Side-chain replacements in an antibody Fv against an addiction module antidote protein

The binder covered a mostly helical surface of an addiction module antidote protein from Pseudomonadota, where small nonpolar side chains lay among charged ones. The structures and binding effects described here may be plausible, but all were computed and none was measured.

Target sequence, possibly a single domain: MSESGSSHDSLSPVDLKLLQKAFATGDQAVIVDALGVVARAKGMTAVAQATGVTRKALYIALGEGGNPRFSTLLAVADALGFRLQVAEKK

Starting Fv, with each chain numbered sequentially: VH: EVHLVESGGALVKPGGSLKLSCAASGFTLKKYKMSWVRQTPDKRLEWVATIGRDSLIIYYPDSVKGQFTISRDNAKNTLYLQMSSLKSEDTAMYYCSINKNGAMAYWGQGTSVTVSS VL: DVLMTQTPLSLPVSLGDQASISCKSSQSDEELDEEIFVEWYLQKPGQSPKLLVYKNSNRASGVPDRFSGSGSGTDFTLKISRVEAEDLGTYYCFQNNQENSAFGGGTKLEIK

A model of the two together, with the target as the first chain:
């Protein structure tokens, strides 16, 4: 489920840029850390509700050493208001 | 063996600036988050900054935000702390650390900063 | 900023005693909207701090099993089941929640 609404519910430009830079590294630890930053900014309880996992499970998945399932990653992306796209490397 | 060496500590007047360095030998830092922690003369420890491995995510406590800047140069295997507008409260031994599993698992010996008239 | 209140400030013991050190966070996991994670460090005189426990209860590599961490919510404890001479020094707790991170004031473990 998307947290859609007015344009004010969209991902902030700062958070979007952080996620873009993190995903561009290809480093799981960097990506998970960035997802955690943005999720905490939105509110871990709200993100947990939108993704269908417990708040503790979400914190573990997006915390230090986290290894979320791909399905969790997709649900988190939807909850945070971004989607994944493929770009040519470089 | 991991060996961290801090340097750049000095006696500085209030309002001054310093840049601290932390060099690793025999080890590559780029895979780890790193932190600075200071120990004041009364032996209290204060966390100062943490930087992620690609420098994308950086945290400071409110007490030093805007005053200190953590940075790293992975090619030189070195961590930095730029300190400005120094006050007597910044007098401390400054340690760098490598974070493993989120925690400060390896520490240097520290470098001493004294801010005094 | 978060405040970690560590007690006691000084803990005199005899070798072989059990020792217990407490930390309390000024933040709850509901207020923080995430679980509070605490680490424990030992600093011996003239040395840098050494990690003992991370994420509340995980012993760091090489730390004897006489050290155990526990706690949840706002209250966290480090226990030493049988104090040895090498355990003497100052213990610090550390809340590690990104920008909401802070050390406790320390507990000096010393011989009576």
């Amino acid at each position: 489920m998307s947290e859609s609404g007015s344009s004010h519910d969209s991902l902030s430009p700062v958070d979007l840029k952080l996620l873009q830079k993190a995903f561009a590294t290809g480093d799981q630890a960097v990506i998970v850390d960035a997802l955690g930053v943005v999720a905490r900014a939105k509110g871990m309880t709200a993100v947990a509700q939108a993704t269908g996992v417990t708040r503790k499970a979400l914190y573990i998945a997006l915390g230090e050493g986290g290894n979320p399932r791909f399905s969790t990653l997709l649900a988190v992306a939807d909850a945070l208001g971004f989607r994944l796209q493929v770009a040519e490397k470089k | 063996e991991v060996h961290l060496v801090e340097s750049g500590g000095a006696l500085v007047k209030p309002g001054g600036s310093l840049k601290l360095s932390c060099a690793a030998s025999g080890f590559t830092l780029k895979k780890y988050k790193m932190s600075w922690v200071r120990q004041t003369p009364d032996k209290r420890l204060e966390w100062v900054a943490t930087i992620g491995r690609d420098s994308l995510i950086i945290y400071y406590p409110d007490s030093v935000k805007g005053q200190f800047t953590i940075s790293r140069d992975n090619a030189k295997n070195t961590l930095y702390l730029q300190m400005s507008s120094l006050k007597s409260e910044d007098t401390a031994m400054y340690y760098c650390s490598i974070n493993k599993n989120g925690a400060m698992a390896y520490w240097g010996q520290g470098t001493s900063v004294t801010v005094s008239s | 900023d978060v405040l970690m209140t560590q007690t006691p400030l000084s803990l005199p013991v005899s070798l072989g005693d059990q020792a217990s050190i407490s930390c309390k966070s000024s933040q709850s996991d509901e207020e923080l909207d995430e679980e509070i994670f605490v680490e424990w460090y030992l600093q011996k005189p003239g040395q840098s701090p050494k990690l003992l426990v991370y994420k509340n209860s995980n012993r760091a590599s090489g730390v004897p099993d006489r050290f155990s961490g526990s706690g949840s919510g706002t209250d966290f404890t480090l226990k030493i089941s049988r104090v040895e001479a090498e355990d003497l020094g100052t213990y610090y707790c550390f809340q590690n929640n990104q920008e909401n991170s802070a050390f406790g004031g320390g507990t000096k473990l010393e011989i009576k």

Heavy-chain CDR-H2 lay across the target from Lys21 to Arg40, while heavy-chain Lys33 formed salt bridges with target Asp33 and Glu64. The acidic light-chain CDR-L1 faced target Met44, Thr45, Arg55 and Tyr59. Each trial was made from, and compared with, the best design so far, called the incumbent.

The first trial, heavy-chain Leu56Ile + light-chain Asp33Tyr, was predicted to impair binding severely. Leu56 had rested on target Lys21 and Ala22, while the aspartate had hydrogen-bonded to target Met44 and Thr45 and paired with Arg55. The variant had no reliable placement on the target, and either replacement could have been responsible.

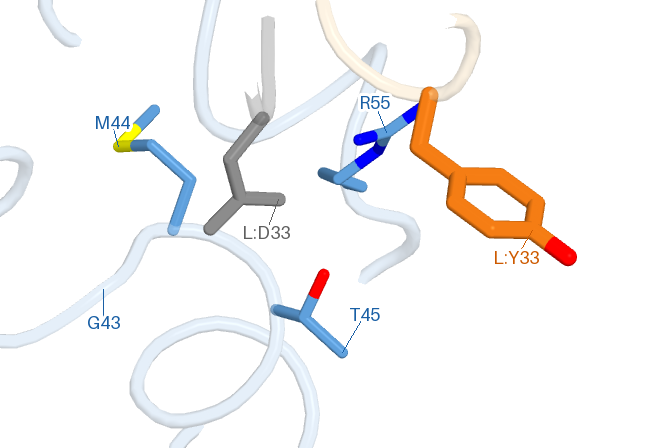
Light-chain Asp33Tyr overlaid on the earlier pose near target Met44, Thr45 and Arg55, with the old side chain gray, the new one orange and target residues blue. Dashes in these pictures mark polar contacts in a single prediction; only those that persist from model to model count as bonds in the text.

Light-chain Glu34Tyr was predicted to leave binding about the same. The tyrosine kept the glutamate's contact with target Tyr59, added a backbone hydrogen bond to it and reached target Arg40. The extra contacts brought no evident gain, and the incumbent stayed.

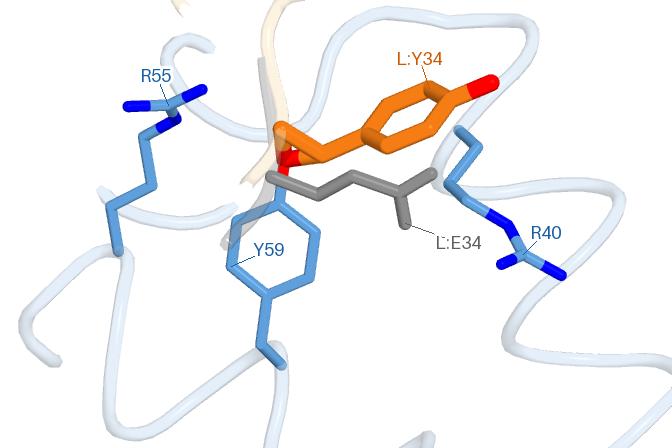
Light-chain Glu34Tyr with target Arg40, Arg55 and Tyr59.

Light-chain Glu34Gln was predicted to improve binding and became the incumbent. Glutamine also lay against target Tyr59 and gained a backbone hydrogen bond to it. Since tyrosine had made that bond too, the contacts did not explain the difference. A neutral, flexible side chain may have suited this acidic loop better than either another charge or a bulky ring.

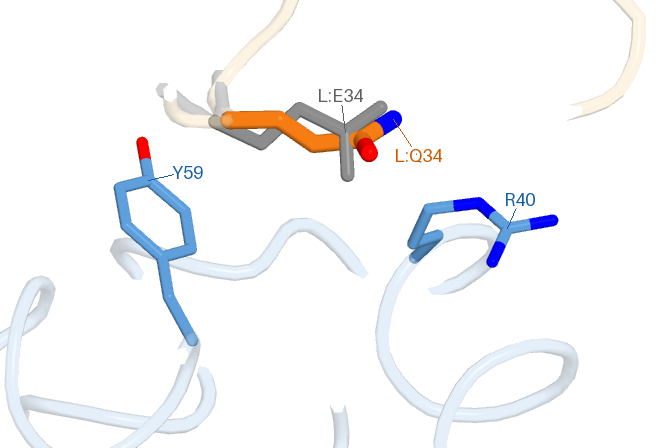
Light-chain Glu34Gln with target Arg40 and Tyr59.

Heavy-chain Leu56Lys was expected to hurt badly. The leucine had covered target Lys21 and Ala22, and with lysine no dependable complex emerged. A positive charge was probably ill suited to a partly nonpolar patch that already carried a lysine.

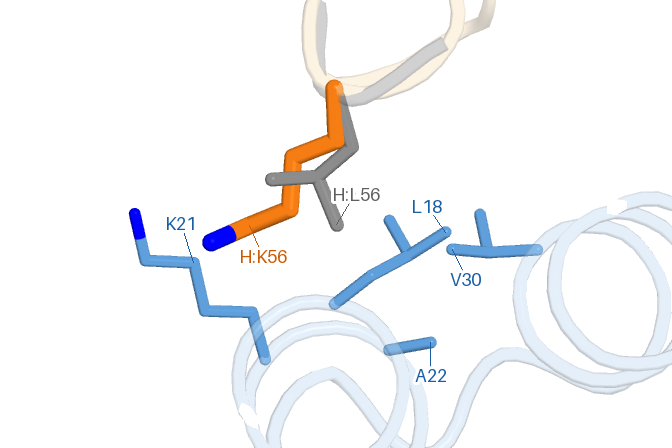
Heavy-chain Leu56Lys overlaid on the earlier pose near target Leu18, Lys21, Ala22 and Val30.

With heavy-chain Arg53Pro, the prediction was impaired binding. Arginine had formed a salt bridge with target Asp27 and leaned on Ala29, whereas proline only grazed target Val30. The loss of reach and charge was a likely cause, though proline might also have constrained the loop.

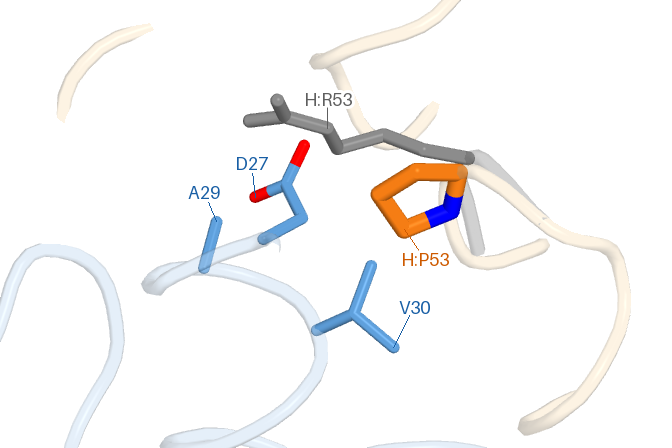
Heavy-chain Arg53Pro with target Asp27, Ala29 and Val30.

Light-chain Glu30Ile + Asp33Glu was expected to hurt. Position 30 gave up only a faint contact with target Arg55. At position 33, the longer glutamate kept the hydrogen bond to the target Met44 backbone but lost the links to Thr45, Arg55 and Tyr59. Keeping the charge had not preserved the aspartate's network, although the isoleucine may have shared the blame.

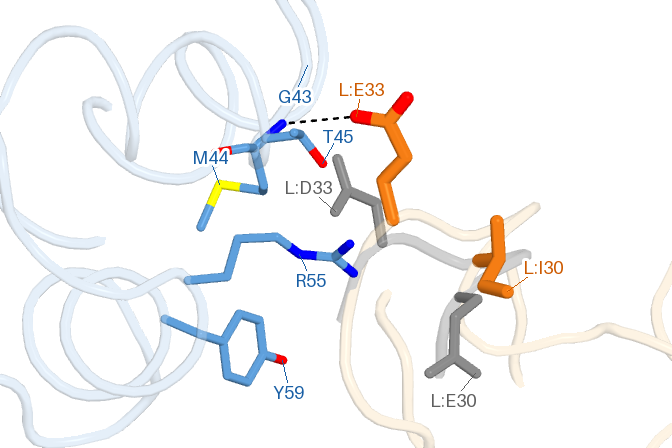
Light-chain Glu30Ile + Asp33Glu with target Met44, Thr45, Arg55 and Tyr59.

Light-chain Asp33Phe + Glu35Tyr was predicted to impair binding. Phenylalanine, with no polar group on its side chain, held no lasting target contact. Tyr35 retained the contact with target Tyr59 and added packing and a hydrogen bond at target Lys56, while light-chain Gln34 lost its packing against target Tyr59. The new contacts apparently did not make up for the losses.

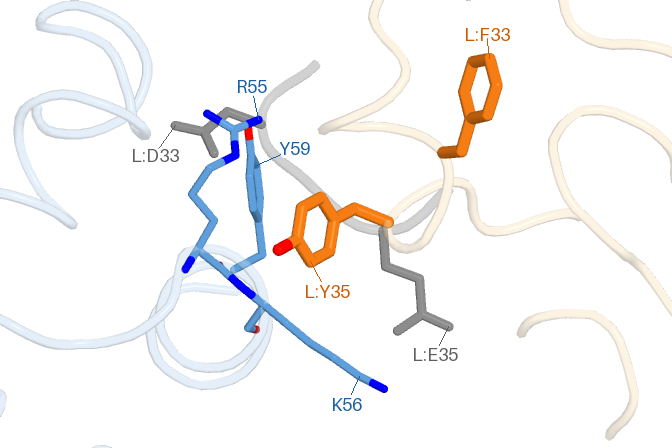
Light-chain Asp33Phe + Glu35Tyr near target Arg55, Lys56 and Tyr59, with the old binder overlaid on the new pose.

Heavy-chain Arg53Lys + light-chain Glu30Asn was expected to hurt considerably. Lysine preserved the salt bridge to target Asp27 and shifted its packing from Ala29 to Val30. Asparagine brushed target Arg55 much as glutamate had. These small differences did not account for so large a setback.

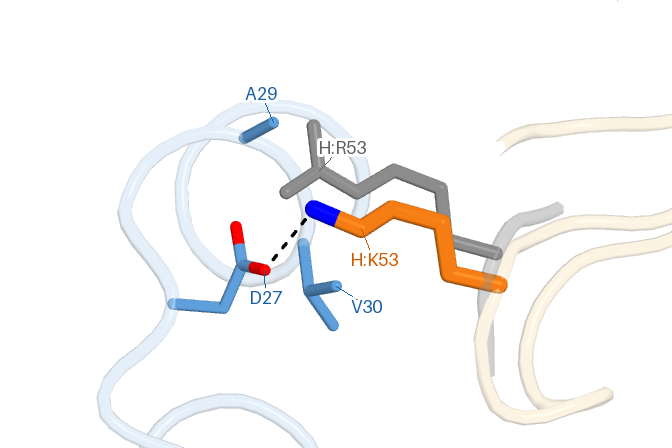
Heavy-chain Arg53Lys with target Asp27, Ala29 and Val30.

Light-chain Glu35Thr was predicted to impair binding. Threonine lost the glutamate's contact with target Tyr59, and light-chain Asp33 came away from target Met44, although light-chain Glu31 and Leu32 picked up other contacts. This suggested that position 35 influenced how the whole loop sat.

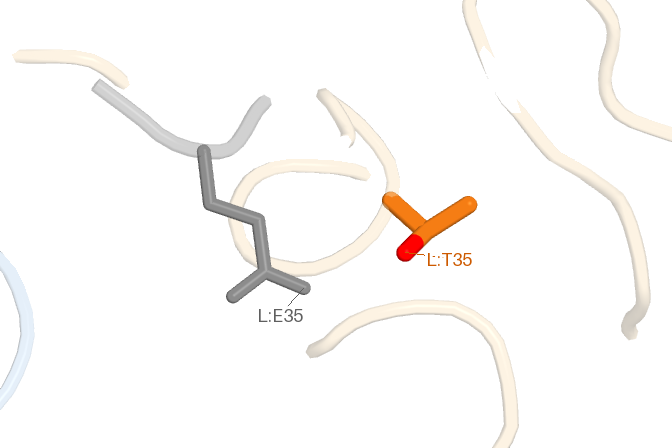
Light-chain Glu35Thr with the old binder overlaid on the new pose, and no target residue near enough to be drawn.

For light-chain Asp33Tyr + Gln34Ile, a large impairment of binding was predicted. The replacements removed the aspartate's polar network and the glutamine that lay against target Tyr59, and the complex could not be modelled with confidence. Tyrosine at 33 had now twice accompanied this result, though never as the sole replacement.

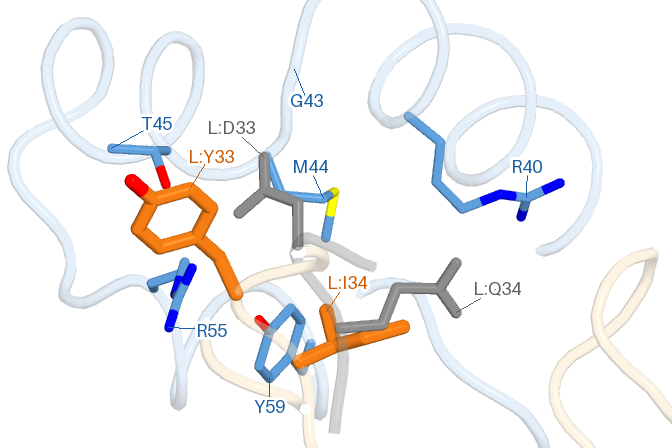
Light-chain Asp33Tyr + Gln34Ile overlaid on the earlier pose near target Arg40, Met44, Arg55 and Tyr59.

Light-chain Asp33Gln + Glu35Pro was expected to help, and it took over as the incumbent. Gln33 kept the hydrogen bond to the target Met44 backbone and settled against Arg40 and Gly43. It gave up the salt bridge to target Arg55, but light-chain Glu30 formed one instead. Pro35 stayed against target Tyr59 and may have stiffened the loop in a useful shape. Neither replacement could be credited alone, but the pair showed that position 33 did not have to be acidic.

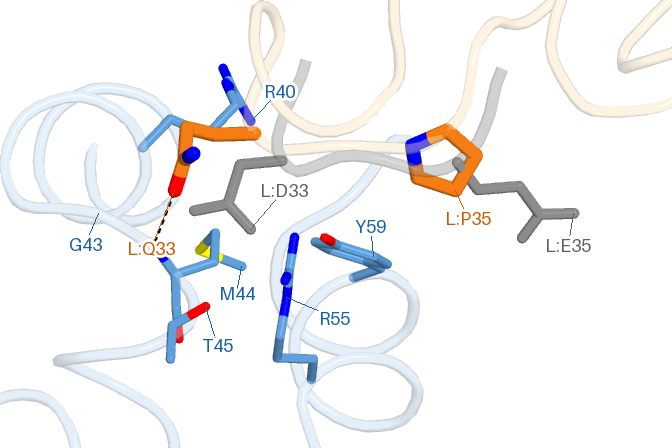
Light-chain Asp33Gln + Glu35Pro with target Arg40, Gly43, Met44, Arg55 and Tyr59.

Heavy-chain Arg53Gly + Asp54Gly was predicted to impair binding greatly. The salt bridge from Arg53 to target Asp27 disappeared, as did the contact between Asp54 and target Thr25. Removing the aspartate's negative charge from beside target Asp27 evidently did not compensate, and adjacent glycines may have loosened CDR-H2.

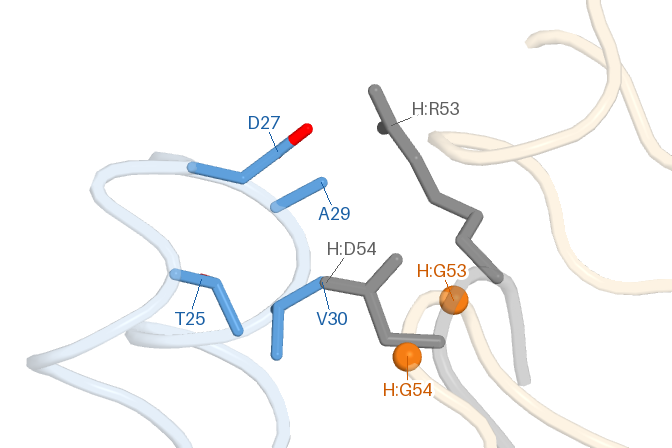
Heavy-chain Arg53Gly + Asp54Gly with target Thr25, Asp27, Ala29 and Val30.

Heavy-chain Ile57Asn + light-chain Gln33Arg was expected to hurt severely. Ile57 had nestled among target Leu18, Asp33, Ala34 and Val37, and Gln33 had lain against target Arg40. No trustworthy pose remained. A polar amide on a largely nonpolar patch and one arginine beside another were both plausible causes.

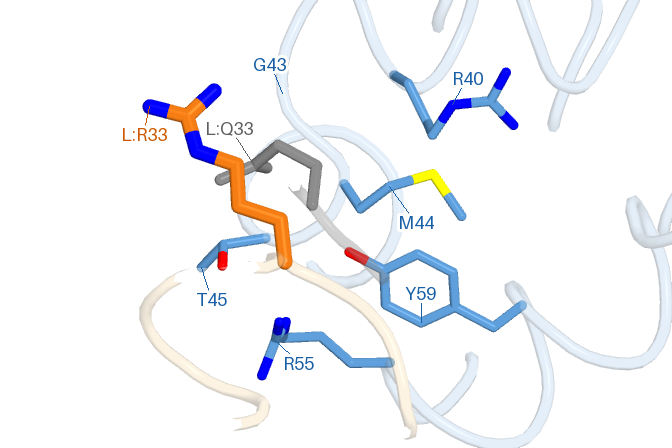
Light-chain Gln33Arg with target Arg40, Met44, Arg55 and Tyr59.

Heavy-chain Tyr59Leu + Gly102Met was predicted to impair binding sharply. Leucine lost the tyrosine's light contacts with target Asp33, Val37 and Arg40. Methionine pressed against target Glu64, and light-chain Lys55 lost its hydrogen bond to that residue's backbone. Crowding was possible, but the contacts did not clearly explain the size of the effect.

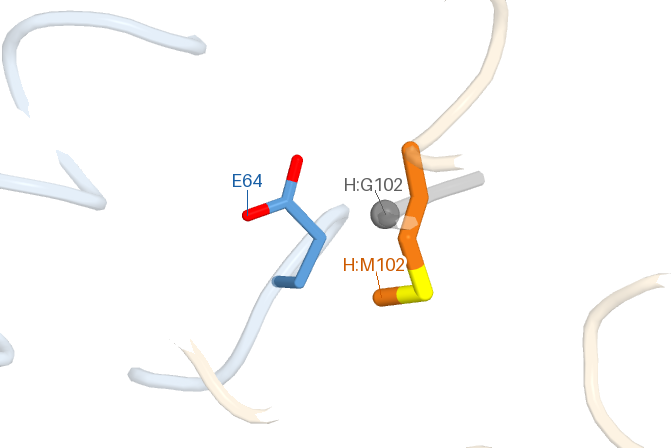
Heavy-chain Gly102Met with target Glu64.

Heavy-chain Asp54Ala + light-chain Leu32Thr was predicted to improve binding and became the incumbent. Alanine traded the contact with target Thr25 for one with Val30 and removed a negative charge near target Asp27, this time with heavy-chain Arg53 intact. Thr32, like the leucine, only skimmed target Arg40. Light-chain Gln98 gained a hydrogen bond to that arginine, while light-chain Glu30 and Lys55 lost their bonds to the target. Relief of charge repulsion was a reasonable explanation, though the alanine was never tested alone.

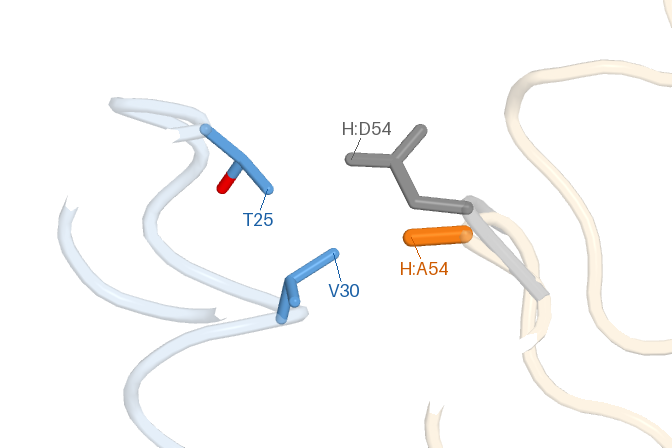
Heavy-chain Asp54Ala with target Thr25 and Val30.

Heavy-chain Ile57Thr + Tyr59Phe was expected to hurt substantially. The smaller, more polar threonine kept contact with target Asp33 and Val37 but lost Leu18 and Ala34, while phenylalanine lay against target Val37. Heavy-chain Arg53 also swung from target Asp27 to Asp33 and Glu64. Poorer filling of the nonpolar patch may have unsettled the loop, though the lost tyrosine hydroxyl could also have mattered.

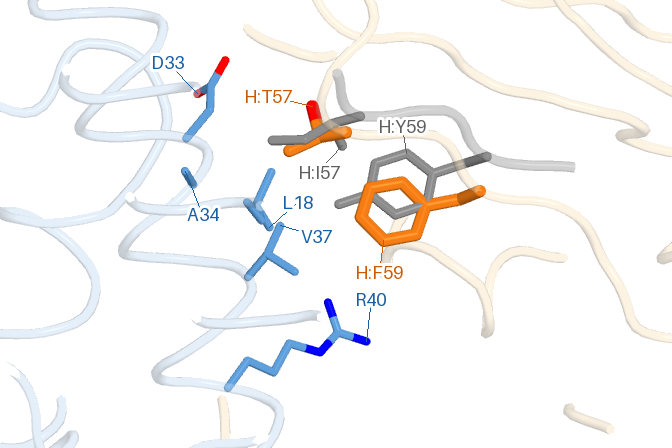
Heavy-chain Ile57Thr + Tyr59Phe with target Leu18, Asp33, Ala34, Val37 and Arg40.

Heavy-chain Leu56Lys + light-chain Asp29Ser was predicted to impair binding severely. The replacements removed the leucine covering target Lys21 and Ala22 and the aspartate paired with target Arg55, and the model found no convincing placement. The lysine alone had done as much in an earlier design, so the serine's effect remained unknown.

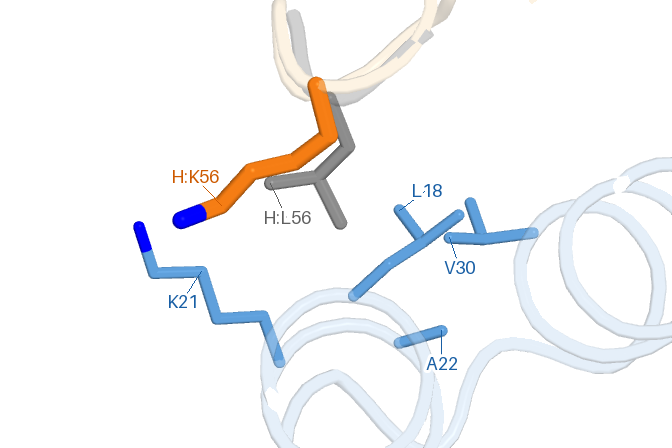
Heavy-chain Leu56Lys overlaid on the earlier pose near target Leu18, Lys21, Ala22 and Val30.

The best design overall carried heavy-chain Asp54Ala and light-chain Leu32Thr + Asp33Gln + Glu34Gln + Glu35Pro. It was predicted to bind far better than the starting Fv, and its interface was modelled with confidence.

Final Fv: VH: EVHLVESGGALVKPGGSLKLSCAASGFTLKKYKMSWVRQTPDKRLEWVATIGRASLIIYYPDSVKGQFTISRDNAKNTLYLQMSSLKSEDTAMYYCSINKNGAMAYWGQGTSVTVSS VL: DVLMTQTPLSLPVSLGDQASISCKSSQSDEETQQPIFVEWYLQKPGQSPKLLVYKNSNRASGVPDRFSGSGSGTDFTLKISRVEAEDLGTYYCFQNNQENSAFGGGTKLEIK

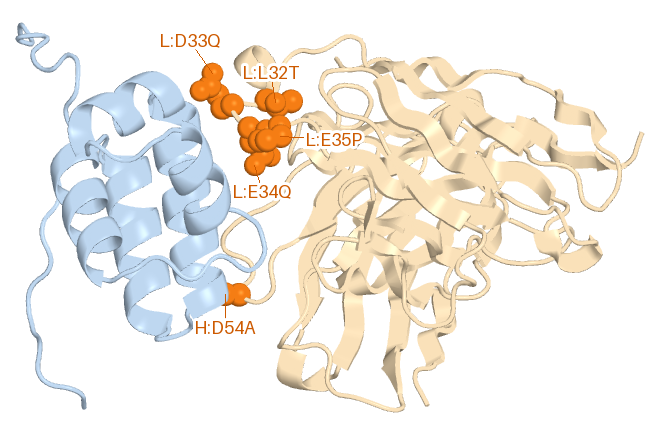
The final complex, with the target pale blue, the binder pale orange and side chains that differ from the start shown as orange spheres.

On the heavy-chain side, the predictions favored nonpolar cover for the target's helices, with Leu56 on target Lys21 and Ala22, and Ile57 on target Leu18, Ala34 and Val37. They favored Arg53 opposite target Asp27, beside a small, uncharged Ala54 on target Val30. Heavy-chain Lys33, never varied, paired with target Asp33 and Glu64.

On the light-chain side, they favored a less acidic CDR-L1, with glutamines at 33 and 34 meeting target Arg40, Met44 and Tyr59, and Pro35 against target Tyr59. Light-chain Asp29 remained as a partner for target Arg55, and light-chain Gln98 hydrogen-bonded to target Arg40.

The clearest replacements to avoid, each unfavorable by itself in the predictions, were heavy-chain Leu56Lys, heavy-chain Arg53Pro and light-chain Glu35Thr. Evidence from paired replacements also argued, less directly, against polar side chains at heavy-chain 57, other substitutes for heavy-chain Arg53 or Tyr59, bulk at heavy-chain 102, and an aromatic ring or arginine at light-chain 33.